# Reshaping a nanobody against an Enterobacteriaceae antitoxin protein

The starting design was a nanobody modelled against a helical face of an antitoxin Xre/MbcA/ParS toxin-binding domain-containing protein from Enterobacteriaceae. Structures and outcomes alike were computed, and nothing was measured in the lab.

Target sequence: MIQTIRDSVLSKEEGEKIIRFLRVMSAAVEYFGNKAKAKEWLDKPSRALSYKKPIELISSESGAQTVLNLIGRMSYGVYS

Starting nanobody: EVQLVESGGGLVQAGGSLRLSCVASGIPVRTRILAWYRQPPGNERDWVATIHLDEIYYADSVKGRFTVSRDNAKNTLYLQMNSLEPEDTATYYCWDDPTQIWGQGTLVTVSS

This is the structural model for those sequences.
Amino acid sequence: MIQTIRDSVLSKEEGEKIIRFLRVMSAAVEYFGNKAKAKEWLDKPSRALSYKKPIELISSESGAQTVLNLIGRMSYGVYS
Amino acid sequence: EVQLVESGGGLVQAGGSLRLSCVASGIPVRTRILAWYRQPPGNERDWVATIHLDEIYYADSVKGRFTVSRDNAKNTLYLQMNSLEPEDTATYYCWDDPTQIWGQGTLVTVSS
Repeated sequence: MIQTIRDSVLSKEEGEKIIRFLRVMSAAVEYFGNKAKAKEWLDKPSRALSYKKPIELISSESGAQTVLNLIGRMSYGVYS
Repeated sequence: EVQLVESGGGLVQAGGSLRLSCVASGIPVRTRILAWYRQPPGNERDWVATIHLDEIYYADSVKGRFTVSRDNAKNTLYLQMNSLEPEDTATYYCWDDPTQIWGQGTLVTVSS
């Protein structure tokens, strides 16, 4: 019982982290047009994120939203 | 309109195998974040697996036993379940992240 409940909670948290990561990845792929560039961007320190890597922030809902907002600002600011 | 229709559930003995299908319409399975969830009787939905592009992620409880695949021509997502145990008994749901749409589910019952 307790071990089954722990396994269910861990699976739920694991799934939430994966889905948050994929939401950010999907948005980044759309912006960069390329999965490789999107992955590279996620793993590099970003001045806009106080030199944290985007991938470090997406372990939480608020961090993931911060990264999604940044991608939105990059898309908005790419007017030519 | 987005629709997800699961099928392939049924009664199977422990140690057996079953393949579930999720036929999608209104979305392309190739590019979407799609997931399998399951809801055991009397419990909350648990995450099973997620696929996006060429990346597939599994819950630890099913890793090595379950395999996700898709057929882009049929716009269908599959869940191959092997080495089934009574704890795998649940209604299995297909889910699309952007739309938050669920299928109606397909029941899998694993008897000992």

Numbering runs sequentially along each chain, without an antibody scheme. The nanobody's Trp47, Thr50, Tyr57, Ile33 and Trp95 covered a hydrophobic strip formed by the target's Ile18, Ile19 and Leu22, with binder His52 alongside. Salt bridges surrounded it: binder Glu44 to target Lys12, Asp97 to Arg23, and Asp54 and Glu55 to Lys35, with Glu55 also reaching Lys39. Each variant was made from, and compared with, the best design so far, called the parent sequence.

## 1. Asp97 to Gly

Swapping Asp97 to Gly in CDR3 gave a predicted loss. The aspartate had rested against target Arg23 and paired with its charge, and the variant could not be placed reliably. Glycine removes the side chain and loosens the backbone, and either might have mattered.

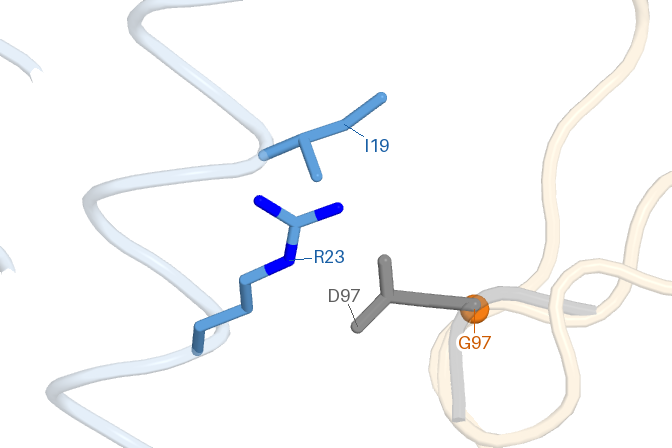
Asp97 to Gly on the parent's pose, with the old side chain gray, the new residue orange, and target Ile19 and Arg23 blue. Each close-up shows one of several predicted models, with close polar atoms joined by dashes; the description keeps to bonds found in a majority of the models.

## 2. Ile33 to Met

Ile33 to Met, in CDR1, came out as a predicted loss. Isoleucine had lain against target Leu22 and Arg23, whereas methionine yielded no dependable complex. A flexible, unbranched chain may have filled that space less well.

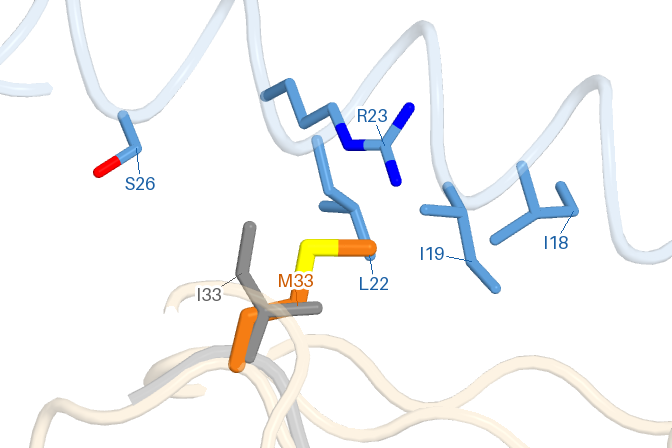
Ile33 to Met on the parent's pose, near target Ile19, Leu22 and Arg23.

## 3. Ile33 to Tyr

A predicted loss followed the swap of Ile33 to Tyr. The docking was again uncertain, so no new contacts could be read. With both replacements faring worse, the spot beside target Leu22 and Arg23 seemed to prefer a compact, branched side chain.

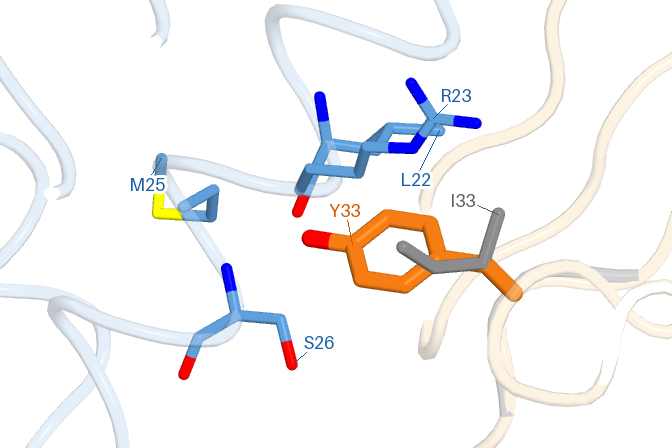
Ile33 to Tyr on the parent's pose, near target Leu22, Arg23 and Ser26.

## 4. Thr50 to Val and Tyr57 to Phe

Together, Thr50 to Val and Tyr57 to Phe produced a predicted gain and were carried forward. Both original CDR2 residues had touched target Ile18 and Leu22. Phenylalanine kept both contacts, and valine kept only Leu22. Each swap removed a hydroxyl beside hydrophobic surface, a plausible benefit, but neither could be credited alone.

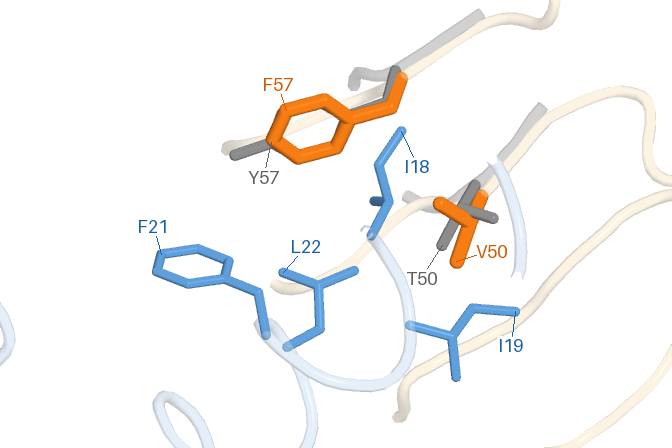
Thr50 to Val and Tyr57 to Phe beside target Ile18, Ile19, Phe21 and Leu22.

## 5. Val50 to Ile

Val50 to Ile brought a predicted gain and joined the parent sequence. Where valine had met target Leu22, isoleucine met Ile18 and Ile19, its extra carbon probably filling the space better. The framework's hydrogen bonds also rearranged: binder Asp46 moved from target Ser8 to Ser11, and Trp47 changed how it bonded to Ser11.

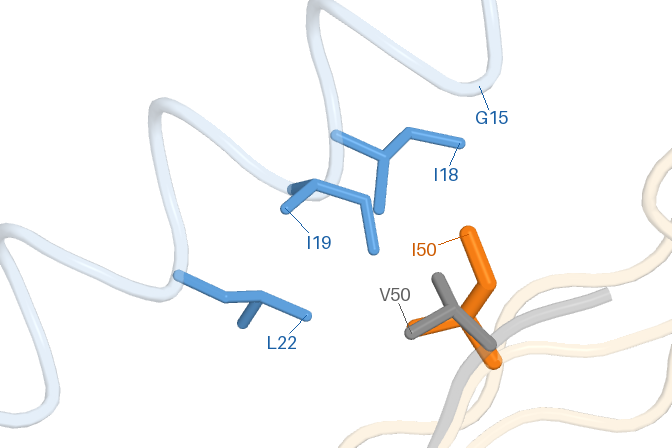
Val50 to Ile among target Gly15, Ile18, Ile19 and Leu22.

## 6. Asp97 to Asn

The Asp97 to Asn variant showed a predicted gain and became the parent sequence. The salt bridge to target Arg23 disappeared, and asparagine only grazed Ile19 and Arg23. The contacts did not explain the improvement, though a neutral group may be easier to accommodate at the edge of a hydrophobic patch.

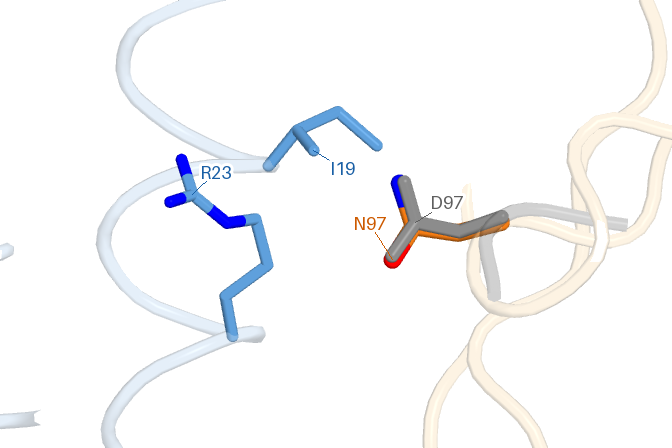
Asp97 to Asn near target Ile19 and Arg23.

## 7. Leu53 to Arg

Changing Leu53 to Arg in CDR2 caused a large predicted loss. In the parent sequence, leucine leaned on target Val29, but the variant had no trustworthy placement. Arginine probably spoiled that hydrophobic contact and may have brought positive charge too near target Lys35.

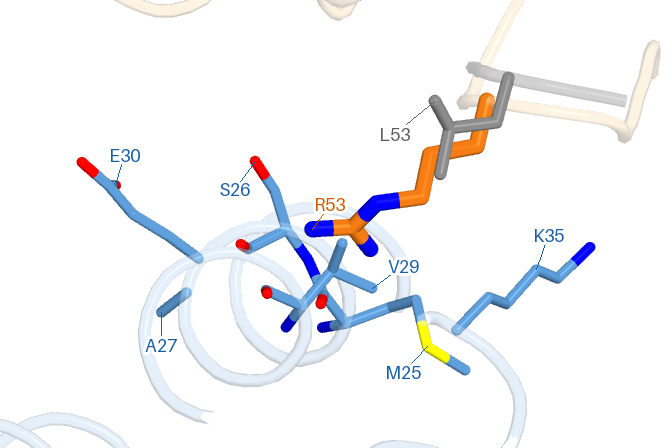
Leu53 to Arg on the parent's pose, near target Val29, Glu30 and Lys35.

## 8. His52 to Gln

With His52 to Gln, the predicted loss was large. The CDR2 histidine had nestled against target Leu22, Met25 and Ser26, and without it the binding arrangement was unresolved. Glutamine offers similar polarity, so the flat, rigid ring may have been what this surface needed.

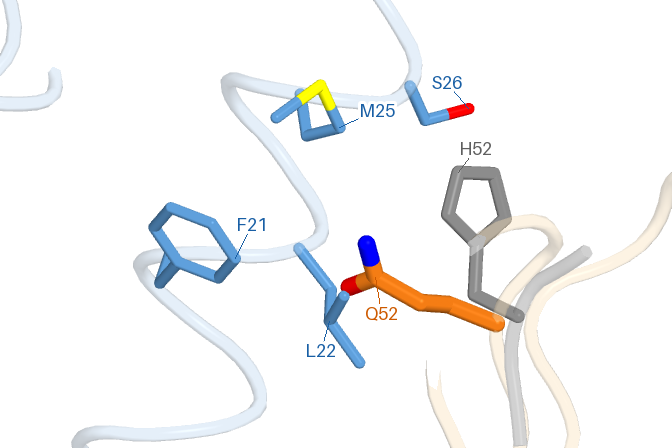
His52 to Gln on the parent's pose, near target Leu22, Met25 and Ser26.

## 9. Glu55 to Asp

Shortening Glu55 to Asp in CDR2 gave a predicted gain, and the swap was kept. Glutamate had both lain along target Lys35 and formed a salt bridge with it, while aspartate retained just the bridge. The shorter chain perhaps held the same charge with less freedom to lose, or suited the loop better.

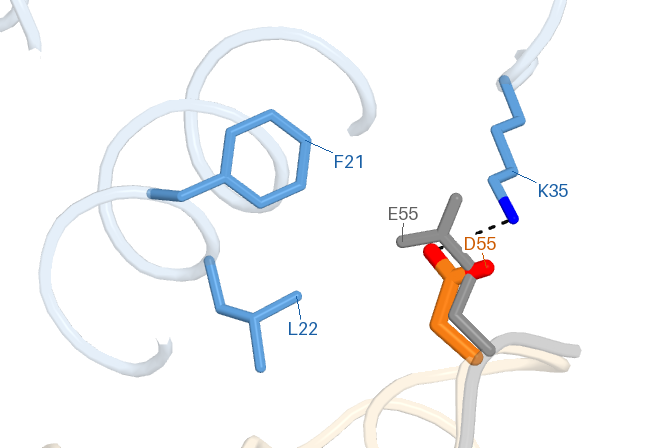
Glu55 to Asp with target Phe21, Leu22 and Lys35.

## 10. Ile50 to Val

Returning Ile50 to Val led to a large predicted loss. Isoleucine had contacted target Ile18 and Ile19, and the valine variant found no convincing fit. Valine had served in an earlier parent, so the severity apparently depended on the intervening swaps, but both direct comparisons favored isoleucine.

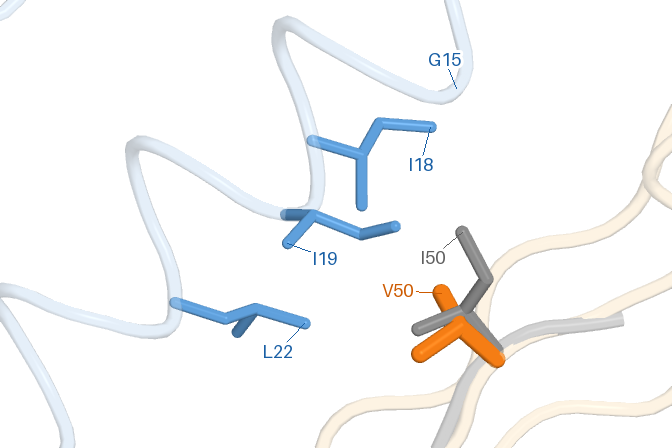
Ile50 to Val on the parent's pose, near target Gly15, Ile18, Ile19 and Leu22.

## 11. Asn97 to Thr

Asn97 to Thr registered a large predicted loss. Asparagine had only brushed target Ile19 and Arg23, yet with threonine the complex became uncertain. Such light contacts could hardly account for this, and branching next to the backbone may instead have disturbed CDR3.

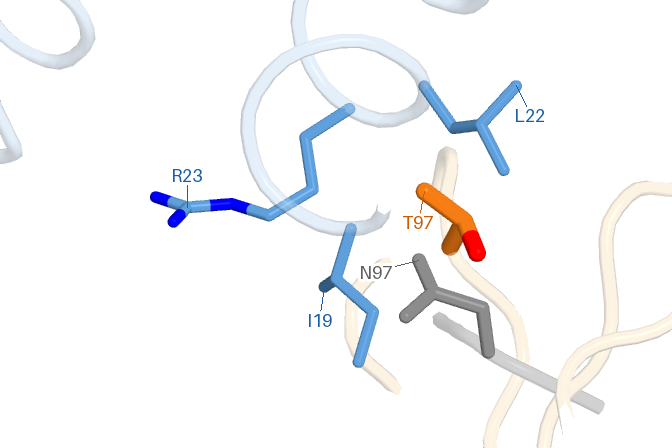
Asn97 to Thr near target Ile19, Leu22 and Arg23.

## 12. Asp54 to Pro

A large predicted loss came with Asp54 to Pro in CDR2. The salt bridge to target Lys35 vanished and the nanobody shifted, leaving proline in a main-chain hydrogen bond with target Arg6. Binder Ile33 came away from Arg23 and Ser26. Binder Tyr37 reached Ile19, while Asp46 met Lys12 but also neared the like-charged Glu16. The missing charge, proline's constraint on the loop, or both could have been responsible.

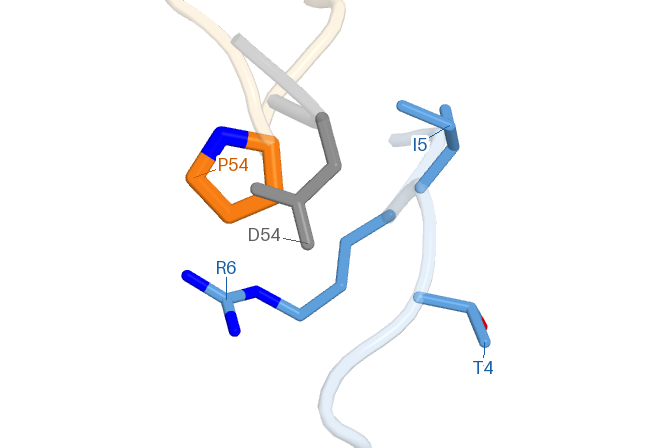
Asp54 to Pro, with the old binder laid onto the new pose, near target Thr4, Ile5 and Arg6.

## 13. Trp95 to Asn

Replacing Trp95 with Asn in CDR3 resulted in a large predicted loss. The indole had covered target Ile19, and the variant could not be docked with confidence. A small polar amide was presumably a poor substitute for that broad hydrophobic surface.

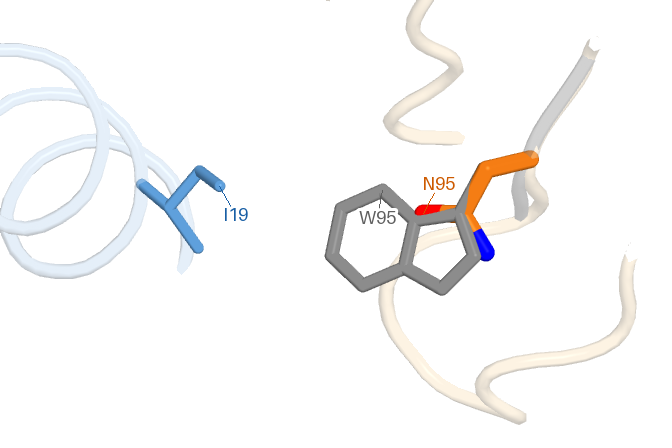
Trp95 to Asn on the parent's pose, beside target Ile19.

## 14. Ile50 to Thr and Asn97 to Asp

Ile50 to Thr and Asn97 to Asp, both reversions to the start, combined for a large predicted loss. Aspartate regained its salt bridge with target Arg23, but threonine merely skimmed Ile19 and Leu22, where isoleucine had engaged Ile18 and Ile19. Some framework contacts with target Ser11 and Lys12 also went. The two effects could not be separated, but restoring the ion pair did not rescue the variant.

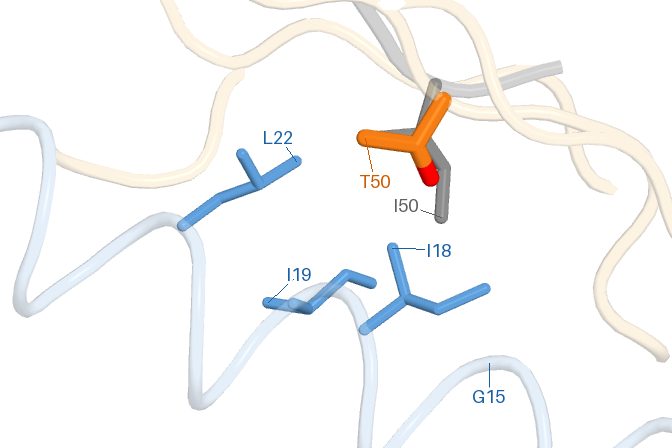
Ile50 to Thr near target Gly15, Ile18, Ile19 and Leu22.

## 15. Asn97 to Met

For Asn97 to Met, the result was a large predicted loss. Asparagine's faint contact with target Ile19 and Arg23 gave way to an ill-defined complex. Since threonine and methionine are both neutral, lack of charge was evidently not enough, and asparagine's shape or backbone preferences probably counted too.

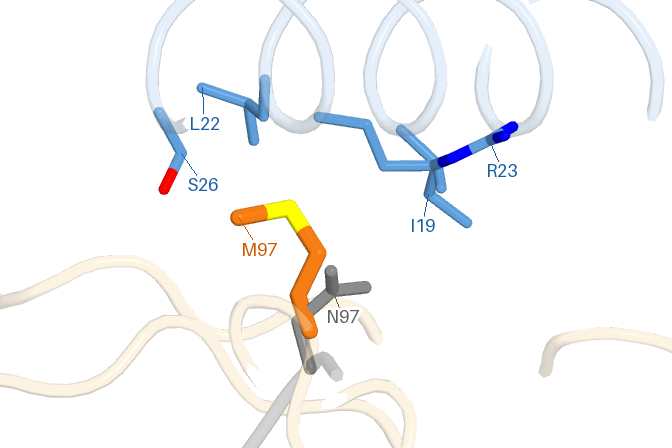
Asn97 to Met near target Ile19, Leu22, Arg23 and Ser26.

## 16. Phe57 to Tyr

Phe57 to Tyr left the prediction essentially unchanged, and phenylalanine stayed. Both rings lay against target Ile18 and Leu22, so the hydroxyl seemed to matter little. This hinted that position 50 had driven the gain in variant 4, although the background had since changed.

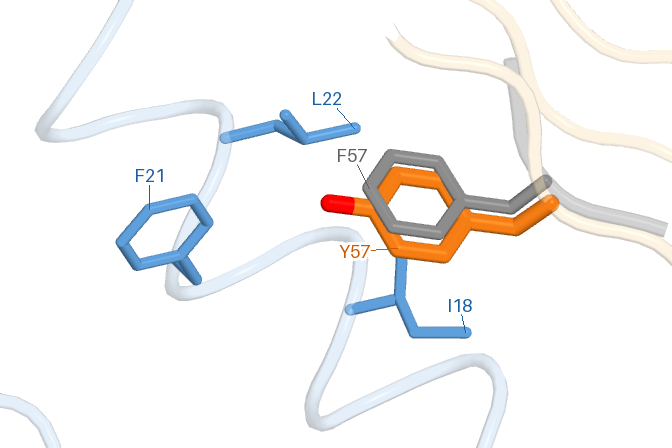
Phe57 to Tyr beside target Ile18, Phe21 and Leu22.

## What this target wants from a binder

The best design was variant 9, which differed from the start at Ile50, Asp55, Phe57 and Asn97. It showed a large predicted gain over the start and a confidently modelled interface.

Final nanobody: EVQLVESGGGLVQAGGSLRLSCVASGIPVRTRILAWYRQPPGNERDWVAIIHLDDIFYADSVKGRFTVSRDNAKNTLYLQMNSLEPEDTATYYCWDNPTQIWGQGTLVTVSS

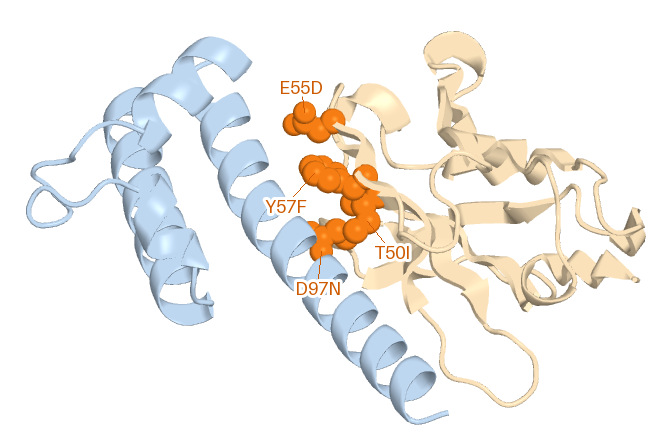
The final complex, with the target pale blue, the binder pale orange, and side chains that differ from the start as orange spheres.

The predictions favored close hydrophobic cover of the target's Ile18, Ile19 and Leu22. On the binder, that meant isoleucine at 33 and 50, tryptophan at 95, and either phenylalanine or tyrosine at 57. His52 and Leu53 extended the cover toward target Met25, Ser26 and Val29. Aspartates at binder positions 54 and 55 suited target Lys35, while position 97 did best with asparagine, even at the cost of a salt bridge.

Binder residues 44 to 47 held the other end of the site, around target Ser11 and Lys12, with Trp47 also against Glu14, Gly15 and Ile18. They were never varied, nor was binder Asp60, which remained near the like-charged target Glu14.

The predictions argued against smaller or more polar residues at binder positions 50 and 95, methionine or tyrosine at 33, glutamine at 52, arginine at 53, proline at 54, and glycine, threonine or methionine at 97.